The target is a recombinase family protein from Kribbella qitaiheensis, possibly one domain of it: MTILAENSVSTGQKPAPYVAAYIRRHVLMTPREMAQAQQGIIAFARARGLEIAEIFVEELETVPDAFARMAEKLHGTGERVVILPGVHHLAGLGTPPLVALQAFTADGVQVLIAGHVE
The starting binder is a nanobody (VHH), numbered sequentially along the chain shown: QVKLEESGGGLVQAGGSLRLSCAASGSTSIFEFMGWFRQAPGKEREFVADIDWSERYKYYADSVKGRFTIYRDNYKNTVYLQMNSLKPEDTAVYYCNALLDEPVEFYWGQGTQVTVSS

This is the structural model for those sequences.
Amino acid sequence: MTILAENSVSTGQKPAPYVAAYIRRHVLMTPREMAQAQQGIIAFARARGLEIAEIFVEELETVPDAFARMAEKLHGTGERVVILPGVHHLAGLGTPPLVALQAFTADGVQVLIAGHVE
Amino acid sequence: QVKLEESGGGLVQAGGSLRLSCAASGSTSIFEFMGWFRQAPGKEREFVADIDWSERYKYYADSVKGRFTIYRDNYKNTVYLQMNSLKPEDTAVYYCNALLDEPVEFYWGQGTQVTVSS
Repeated sequence: MTILAENSVSTGQKPAPYVAAYIRRHVLMTPREMAQAQQGIIAFARARGLEIAEIFVEELETVPDAFARMAEKLHGTGERVVILPGVHHLAGLGTPPLVALQAFTADGVQVLIAGHVE
Repeated sequence: QVKLEESGGGLVQAGGSLRLSCAASGSTSIFEFMGWFRQAPGKEREFVADIDWSERYKYYADSVKGRFTIYRDNYKNTVYLQMNSLKPEDTAVYYCNALLDEPVEFYWGQGTQVTVSS
């Protein structure tokens, strides 16, 4: 008998969460700050063992198309996570960022803030 | 245990000014956002203003822009709302709101009454 089993030590005891990241290029952000935000999200997720399924980047637009695409992905079942570089990235959605964040948590979406910009 | 304590409400004539304060205790972390909501009798609670930890991002409801100023003192874990040119329509219970970023949690104060008489 020559059956070999390669076992991952990762647990499959519950489904992995769907993890999205959202970054909005705000008029106040320089290209360097934008790059730092992306790097910060990647480092944040890595430190926590999270696998980001998709990074949604919103450019300087009046219609938040990337946010809408992310929201469609977040309507699924199971555990859903959104990583933000900061709450101010929810600006420009037609509601204040704090209100938008409260709506996520009311829908059962876990929001993680990758860190403060020092 | 985080606790928010509002002060500075009261009765004031139209055109007058008040300053609301909200001191947070029970956390040594800087709150990601702090802000104010209000609720008038028979109306839904509405957003008034908020400010992020860096003080770089401030947001106001259209009804208060130019009259209200939000600011914070991170050393004191306190947010302030300077309310000028008060109108009878500003009469409401004002609630302090604060957001911790890890874990993402919202905290609410007990509210302070603001009454603007004509």

The site on the target is mostly greasy, with polar residues around it. Val87, Pro96, Pro97, Leu98, Val99, Leu101 and Ile113 supply much of the nonpolar surface, while His26, His88, His116, Arg48 and Gln102 add polarity or charge. The starting binder covers it with all three CDRs plus two framework residues, Phe37 and Phe47. Keep in mind that every structure and every binding result below was computed by a model; nothing was measured in a lab.

The first mutant combined F33Y and F106L, and it was predicted to weaken binding greatly, so the starting design stayed the best design so far. Phe33, in CDR1, had packed on target Val87. Phe106, in CDR3, had packed on target Leu98, Leu101, Gln102 and Thr105. In the mutant, neither new side chain could be placed reliably. Tyrosine adds a polar hydroxyl and leucine gives up an aromatic ring, but the pair was tested together, so the damage can't be assigned to either one.

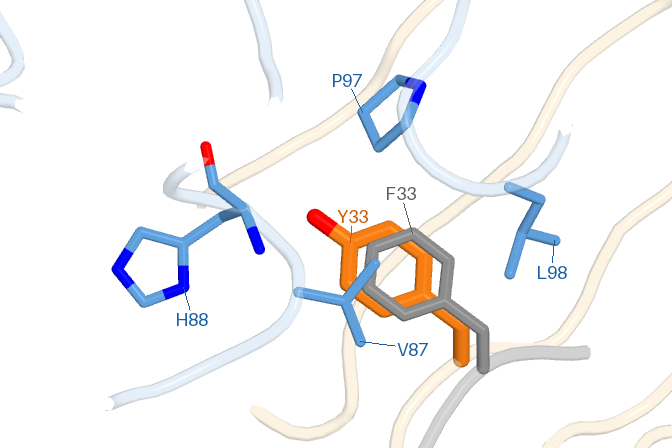
Close-up of F33Y with target Val87, His88, Pro97 and Leu98; the old side chain is gray, the new one orange and the target's residues blue. Here and below, any dashes link polar atoms that lie close in one sampled model; only those that persist from model to model count as bonds in the text.

D101G, in CDR3, ranked about level with the best design so far and was not kept. Binder Asp101 had rested against target Ile113, and Gly101 made only slight contact there. Binder Glu32 also lost its contacts with Val87. A charged side chain beside a greasy isoleucine was probably contributing little, which would fit the small effect of removing it.

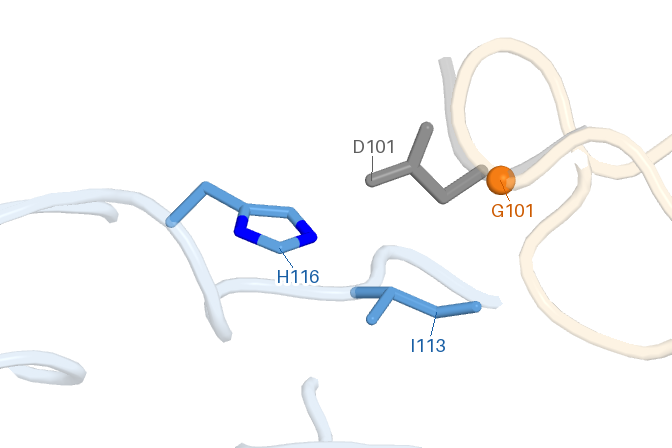
Close-up of D101G with target Ile113 and His116.

V104A was expected to be a weaker binder, and it was dropped. Val104 sits in CDR3 and had packed on target Ile113; the model gave no dependable placement for Ala104. Alanine is smaller, so a likely reason is lost nonpolar contact.

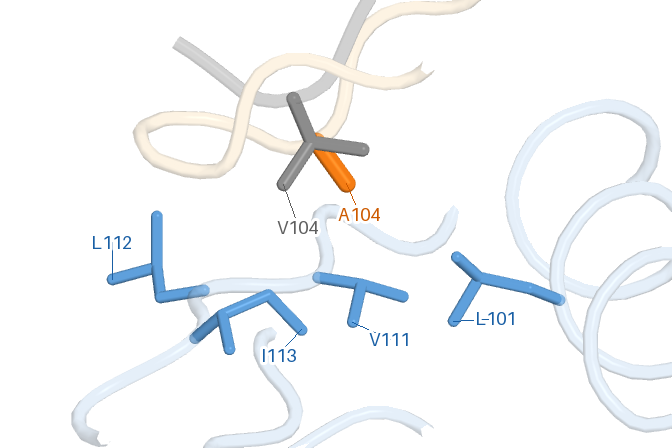
Close-up of V104A with target Leu101, Val111, Leu112 and Ile113.

E32D, in CDR1, was predicted to strengthen binding, and it became the best design so far. On paper this is surprising. Glu32 had hydrogen-bonded to the backbone of target Val87 and to target His116, and had packed on Val87, whereas Asp32 only grazed Val87 and Ile113. The mutation keeps the negative charge and shortens the side chain, but the listed contacts don't explain the gain.

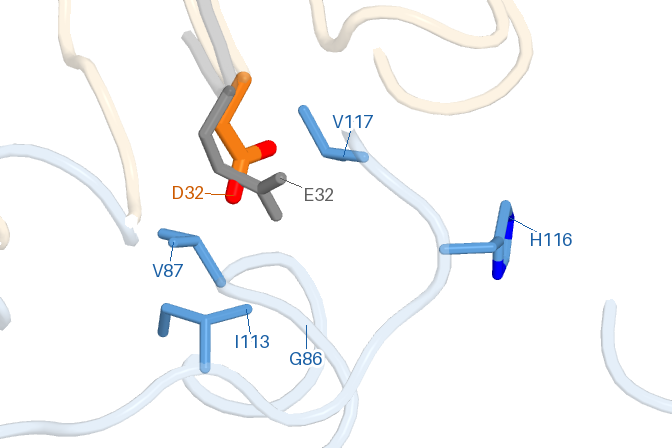
Close-up of E32D with target Gly86, Val87, Ile113, His116 and Val117.

V104A was then tried again, now alongside Asp32. It ranked far worse, and the best design so far was unchanged. In this background Val104 had packed on target Leu101 rather than Ile113, and once more Ala104 had no trustworthy position. The smaller side chain probably left too little nonpolar surface here as well.

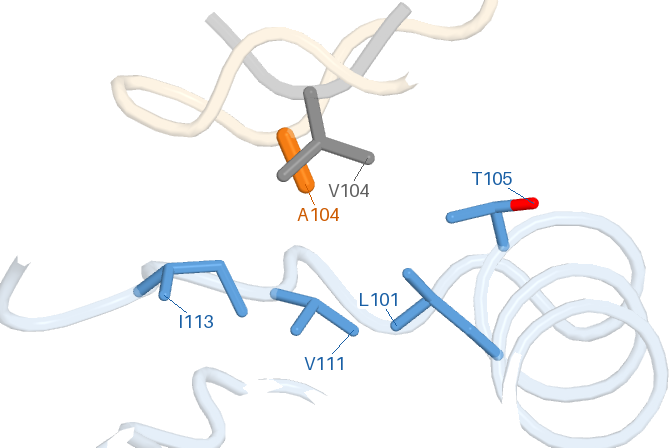
Close-up of V104A, in the design carrying Asp32, with target Leu101, Thr105, Val111 and Ile113.

P103V, next door in CDR3, was predicted to weaken binding and was not carried forward. Pro103 had made no lasting contact with the target, and Val103 only brushed Val111 and Leu112. Around it, binder Glu102 gained packing on Phe44 and a backbone-to-backbone hydrogen bond with Ile113, and Val104 gained packing on Val111. Against that, binder Asn97 lost its hydrogen bond to target Gln102, and Asp101 lost its packing on Ile113. Perhaps the losses outweighed the gains, though the contacts alone can't settle it.

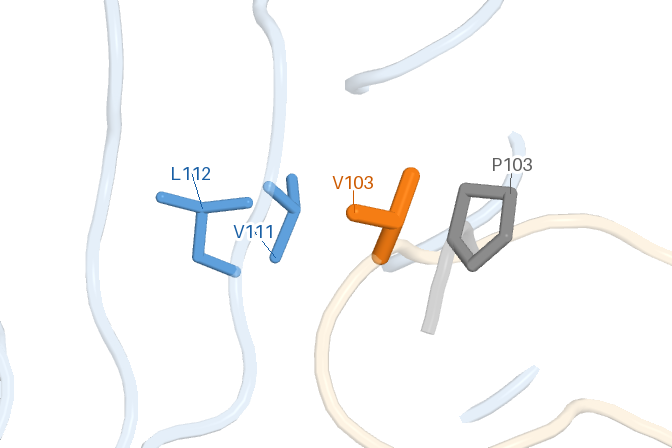
Close-up of P103V with target Val111 and Leu112.

V104W was expected to be a much weaker binder, so Val104 stayed. The valine's packing on target Leu101 was replaced by a tryptophan the model could not place with confidence. Since alanine had also failed here, size seems to matter in both directions: tryptophan is probably too bulky for the space that valine fills.

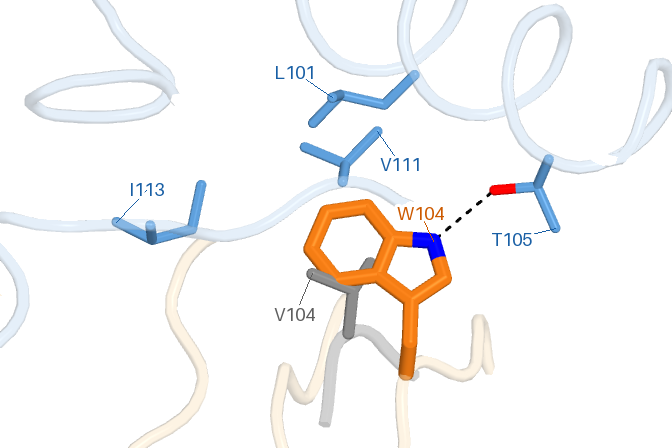
Close-up of V104W with target Leu101, Thr105, Val111 and Ile113.

Y59W, in CDR2, ranked far worse and was rejected. Tyr59 had packed on target Ala91 and Pro97, and Trp59 had no reliable pose there. Both side chains are aromatic, so aromaticity alone was not enough; the larger ring system may simply have been too big.

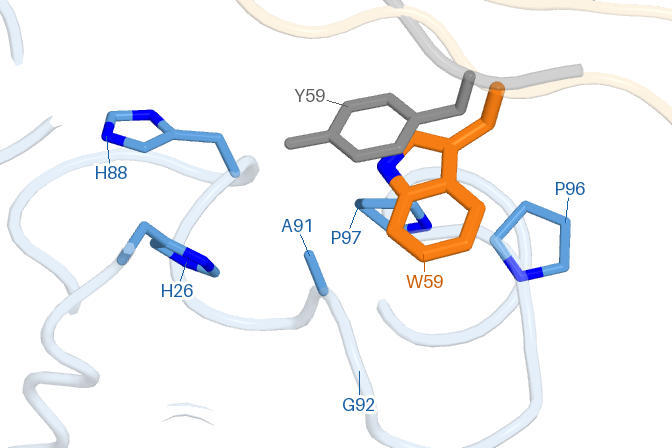
Close-up of Y59W with target His26, His88, Ala91, Gly92, Pro96 and Pro97.

Y57G plus D101G was predicted to weaken binding by a wide margin, and neither mutation was kept. Tyr57, in CDR2, had packed on target His26, Leu28 and His88, while Asp101 had packed on Ile113. Neither glycine was confidently placed. D101G alone had changed little in the starting design, so losing the tyrosine's large aromatic side chain is the likelier culprit. That is still an inference, because Y57G was never tested alone and the earlier background had Glu32.

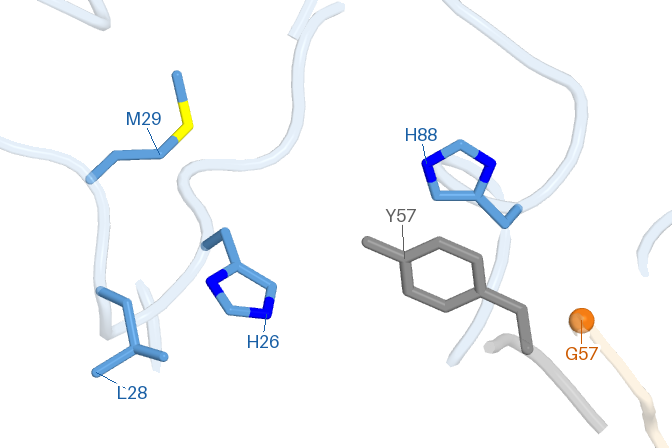
Close-up of Y57G with target His26, Leu28, Met29 and His88.

W53S, also in CDR2, made next to no difference to the predicted ranking, and the best design so far kept its tryptophan. Trp53 had packed on target His116 and Val117, and Ser53 had no lasting contact. Meanwhile, binder Val104 picked up packing on target Val111, which may have offset the loss.

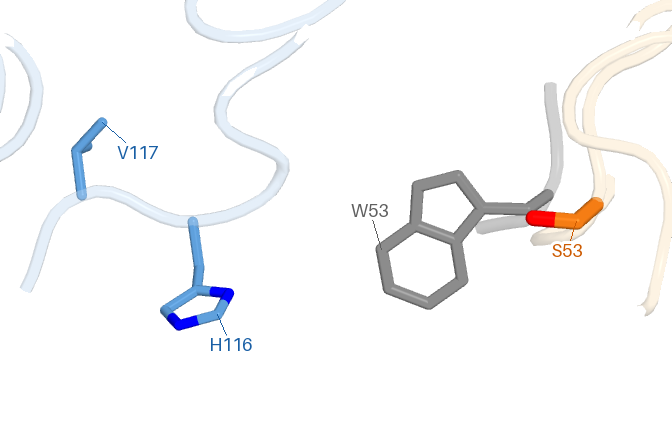
Close-up of W53S with target His116 and Val117.

F31P, in CDR1, was expected to be a far weaker binder and was discarded. Phe31 had no steady contact with the target to lose, and Pro31 was not placed reliably, so the contacts don't explain the drop. Proline is rigid, and a disturbed CDR1 loop is one possibility.

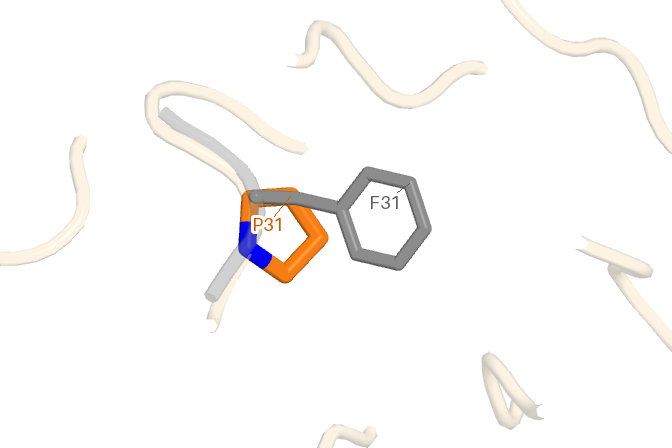
Close-up of F31P; no target residue is close enough to be drawn.

F33L, in CDR1, ranked better than the best design so far and took its place. Phe33 had packed on target Val87 and His88; Leu33 packed on Val87, Pro97 and Leu98. Nearby, binder Asp50 gained a hydrogen bond to the backbone of Leu98, Phe37 gained packing on Leu98, and Asp32 gained packing on Val87. Tyr57 lost Leu28, and Leu99 lost Leu98. A likely reason for the gain is that leucine, nonpolar but not aromatic, suits this greasy patch.

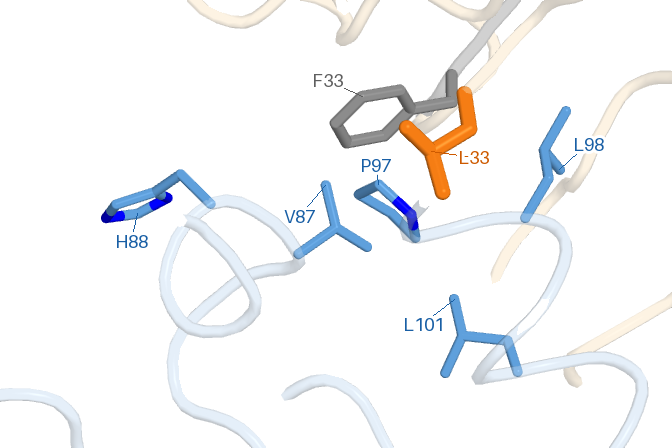
Close-up of F33L with target Val87, His88, Pro97, Leu98 and Leu101.

D50F, in CDR2, was predicted to weaken binding severely, so Asp50 stayed. The aspartate had packed on target Leu98 and hydrogen-bonded to its backbone. Phe50 had no dependable pose. Phenylalanine's side chain cannot make that hydrogen bond, which probably accounts for at least part of the loss.

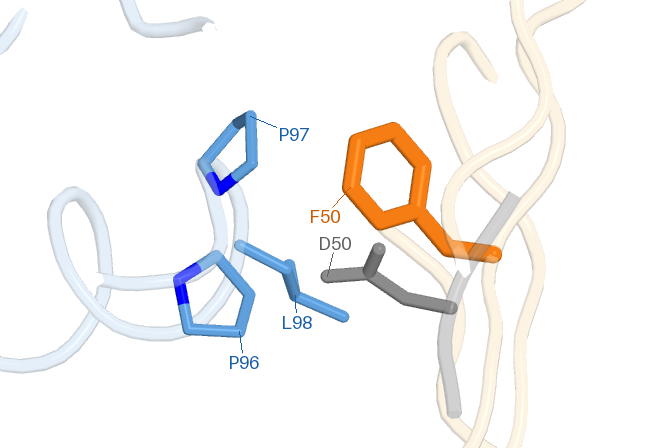
Close-up of D50F with target Pro96, Pro97 and Leu98.

W53S and D101G were next made together, and the double mutant was expected to be a stronger binder, becoming the best design so far. Trp53 had packed on target Val117, and Ser53 touched nothing steadily. Asp101 had packed on Ile113 and His116 and hydrogen-bonded to His116; Gly101 instead formed a backbone-to-backbone hydrogen bond with Ile113. Binder Glu102 gained packing on Phe44, Pro103 on Gln110 and Asp32 on Ile113, while Asp32 lost Val87 and Tyr57 lost Ala91. Each mutation had been roughly neutral alone in an earlier background. Perhaps the smaller side chains let CDR3 settle differently, but the credit can't be divided between them.

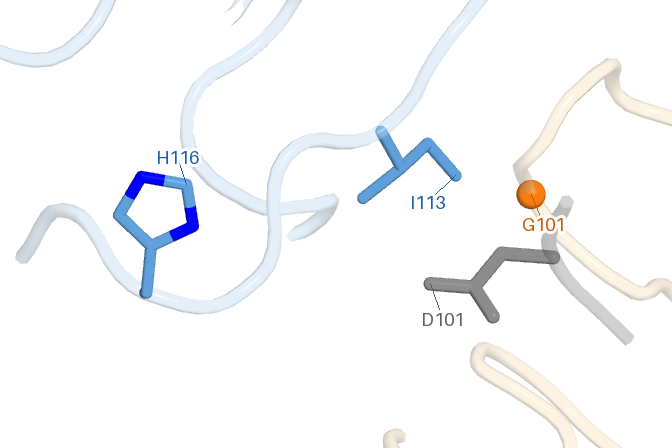
Close-up of D101G, from the double mutant with W53S, with target Ile113 and His116.

P103V came up again in this new background, and this time it was predicted to strengthen binding, so it was carried forward. Pro103 had packed on target Gln110, and Val103 packed on both Gln110 and Leu112. Binder Ser29 gained a hydrogen bond to Glu118, Tyr57 regained Ala91, and Tyr59 gained Thr95. Asp32 lost its packing on Ile113, and Gly101 lost its backbone hydrogen bond there. Valine's nonpolar side chain probably benefits from Leu112, but only when the surrounding loop allows it: the same mutation had ranked worse before F33L, W53S and D101G were in place.

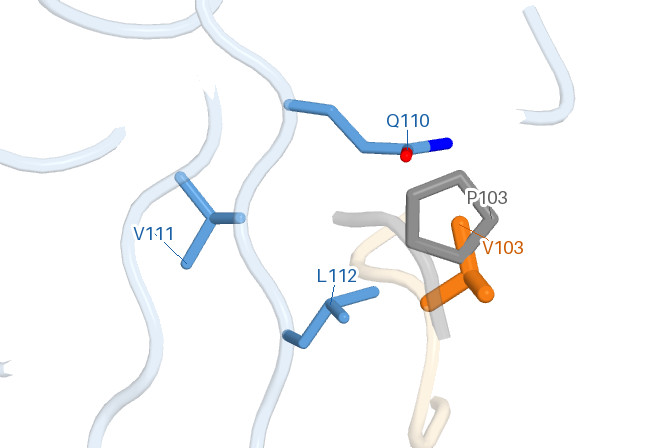
Close-up of P103V, in the design carrying Gly101, with target Gln110, Val111 and Leu112.

D50F was also retested, and it again ranked far worse than the best design so far, which was left as it was. Here Phe50 was placed, packing on target Pro97 and Leu98, but the hydrogen bond to the backbone of Leu98 was gone. Ser29 lost Glu118, Leu33 lost Pro97 and Tyr57 lost Ala91, while Phe37 gained Gln102. Extra greasy contact apparently did not make up for the missing polar one.

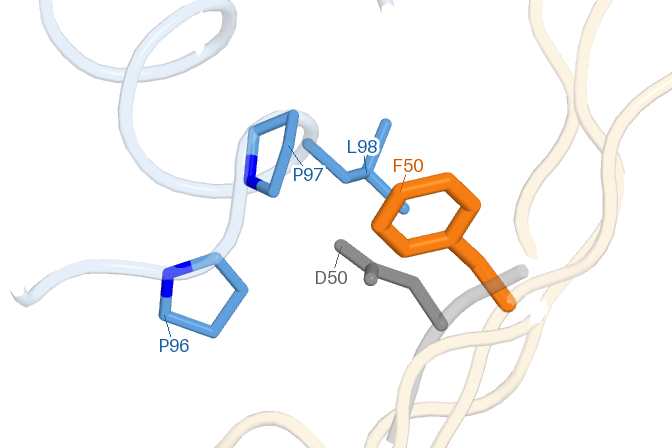
Close-up of D50F, in the design carrying Val103, with target Pro96, Pro97 and Leu98.

That leaves the P103V mutant as the overall best. It carries E32D, F33L, W53S, D101G and P103V, and is predicted to bind far more strongly than the starting design: QVKLEESGGGLVQAGGSLRLSCAASGSTSIFDLMGWFRQAPGKEREFVADIDSSERYKYYADSVKGRFTIYRDNYKNTVYLQMNSLKPEDTAVYYCNALLGEVVEFYWGQGTQVTVSS

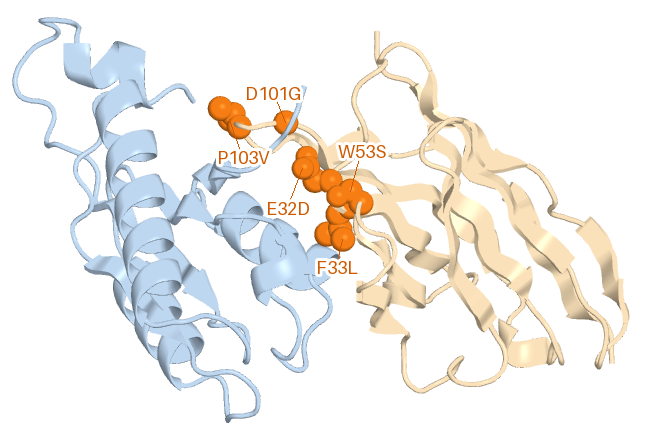
The whole final complex, with the target in pale blue, the binder in pale orange, and the side chains that differ from the start as orange spheres.

So what does this target want from a binder? The predictions favor a mostly nonpolar surface with a few well-placed polar contacts. In CDR1, they favor leucine at 33, against Val87, Pro97 and Leu98, and aspartate at 32, which in the final model hydrogen-bonds to His116. Proline at 31 is best avoided. In CDR2, Asp50 should stay for its hydrogen bond to the backbone of Leu98, since phenylalanine failed there twice. Tyr59 is favored over tryptophan, and Tyr57 looks worth keeping, though it was only tested alongside D101G. Position 53 seems not to need a large aromatic.

In CDR3, position 104 calls for a mid-sized nonpolar side chain: valine worked, while alanine and tryptophan did not. Valine at 103 helps only in the right background, and glycine at 101 is tolerated, with its benefit seen only together with W53S. Glu102 was never varied, but its salt bridge with Arg48 is a sensible one to preserve. Phe106 covers Leu98, Leu101, Gln102 and Thr105 and is a reasonable residue to keep, although its only replacement was tested together with F33Y.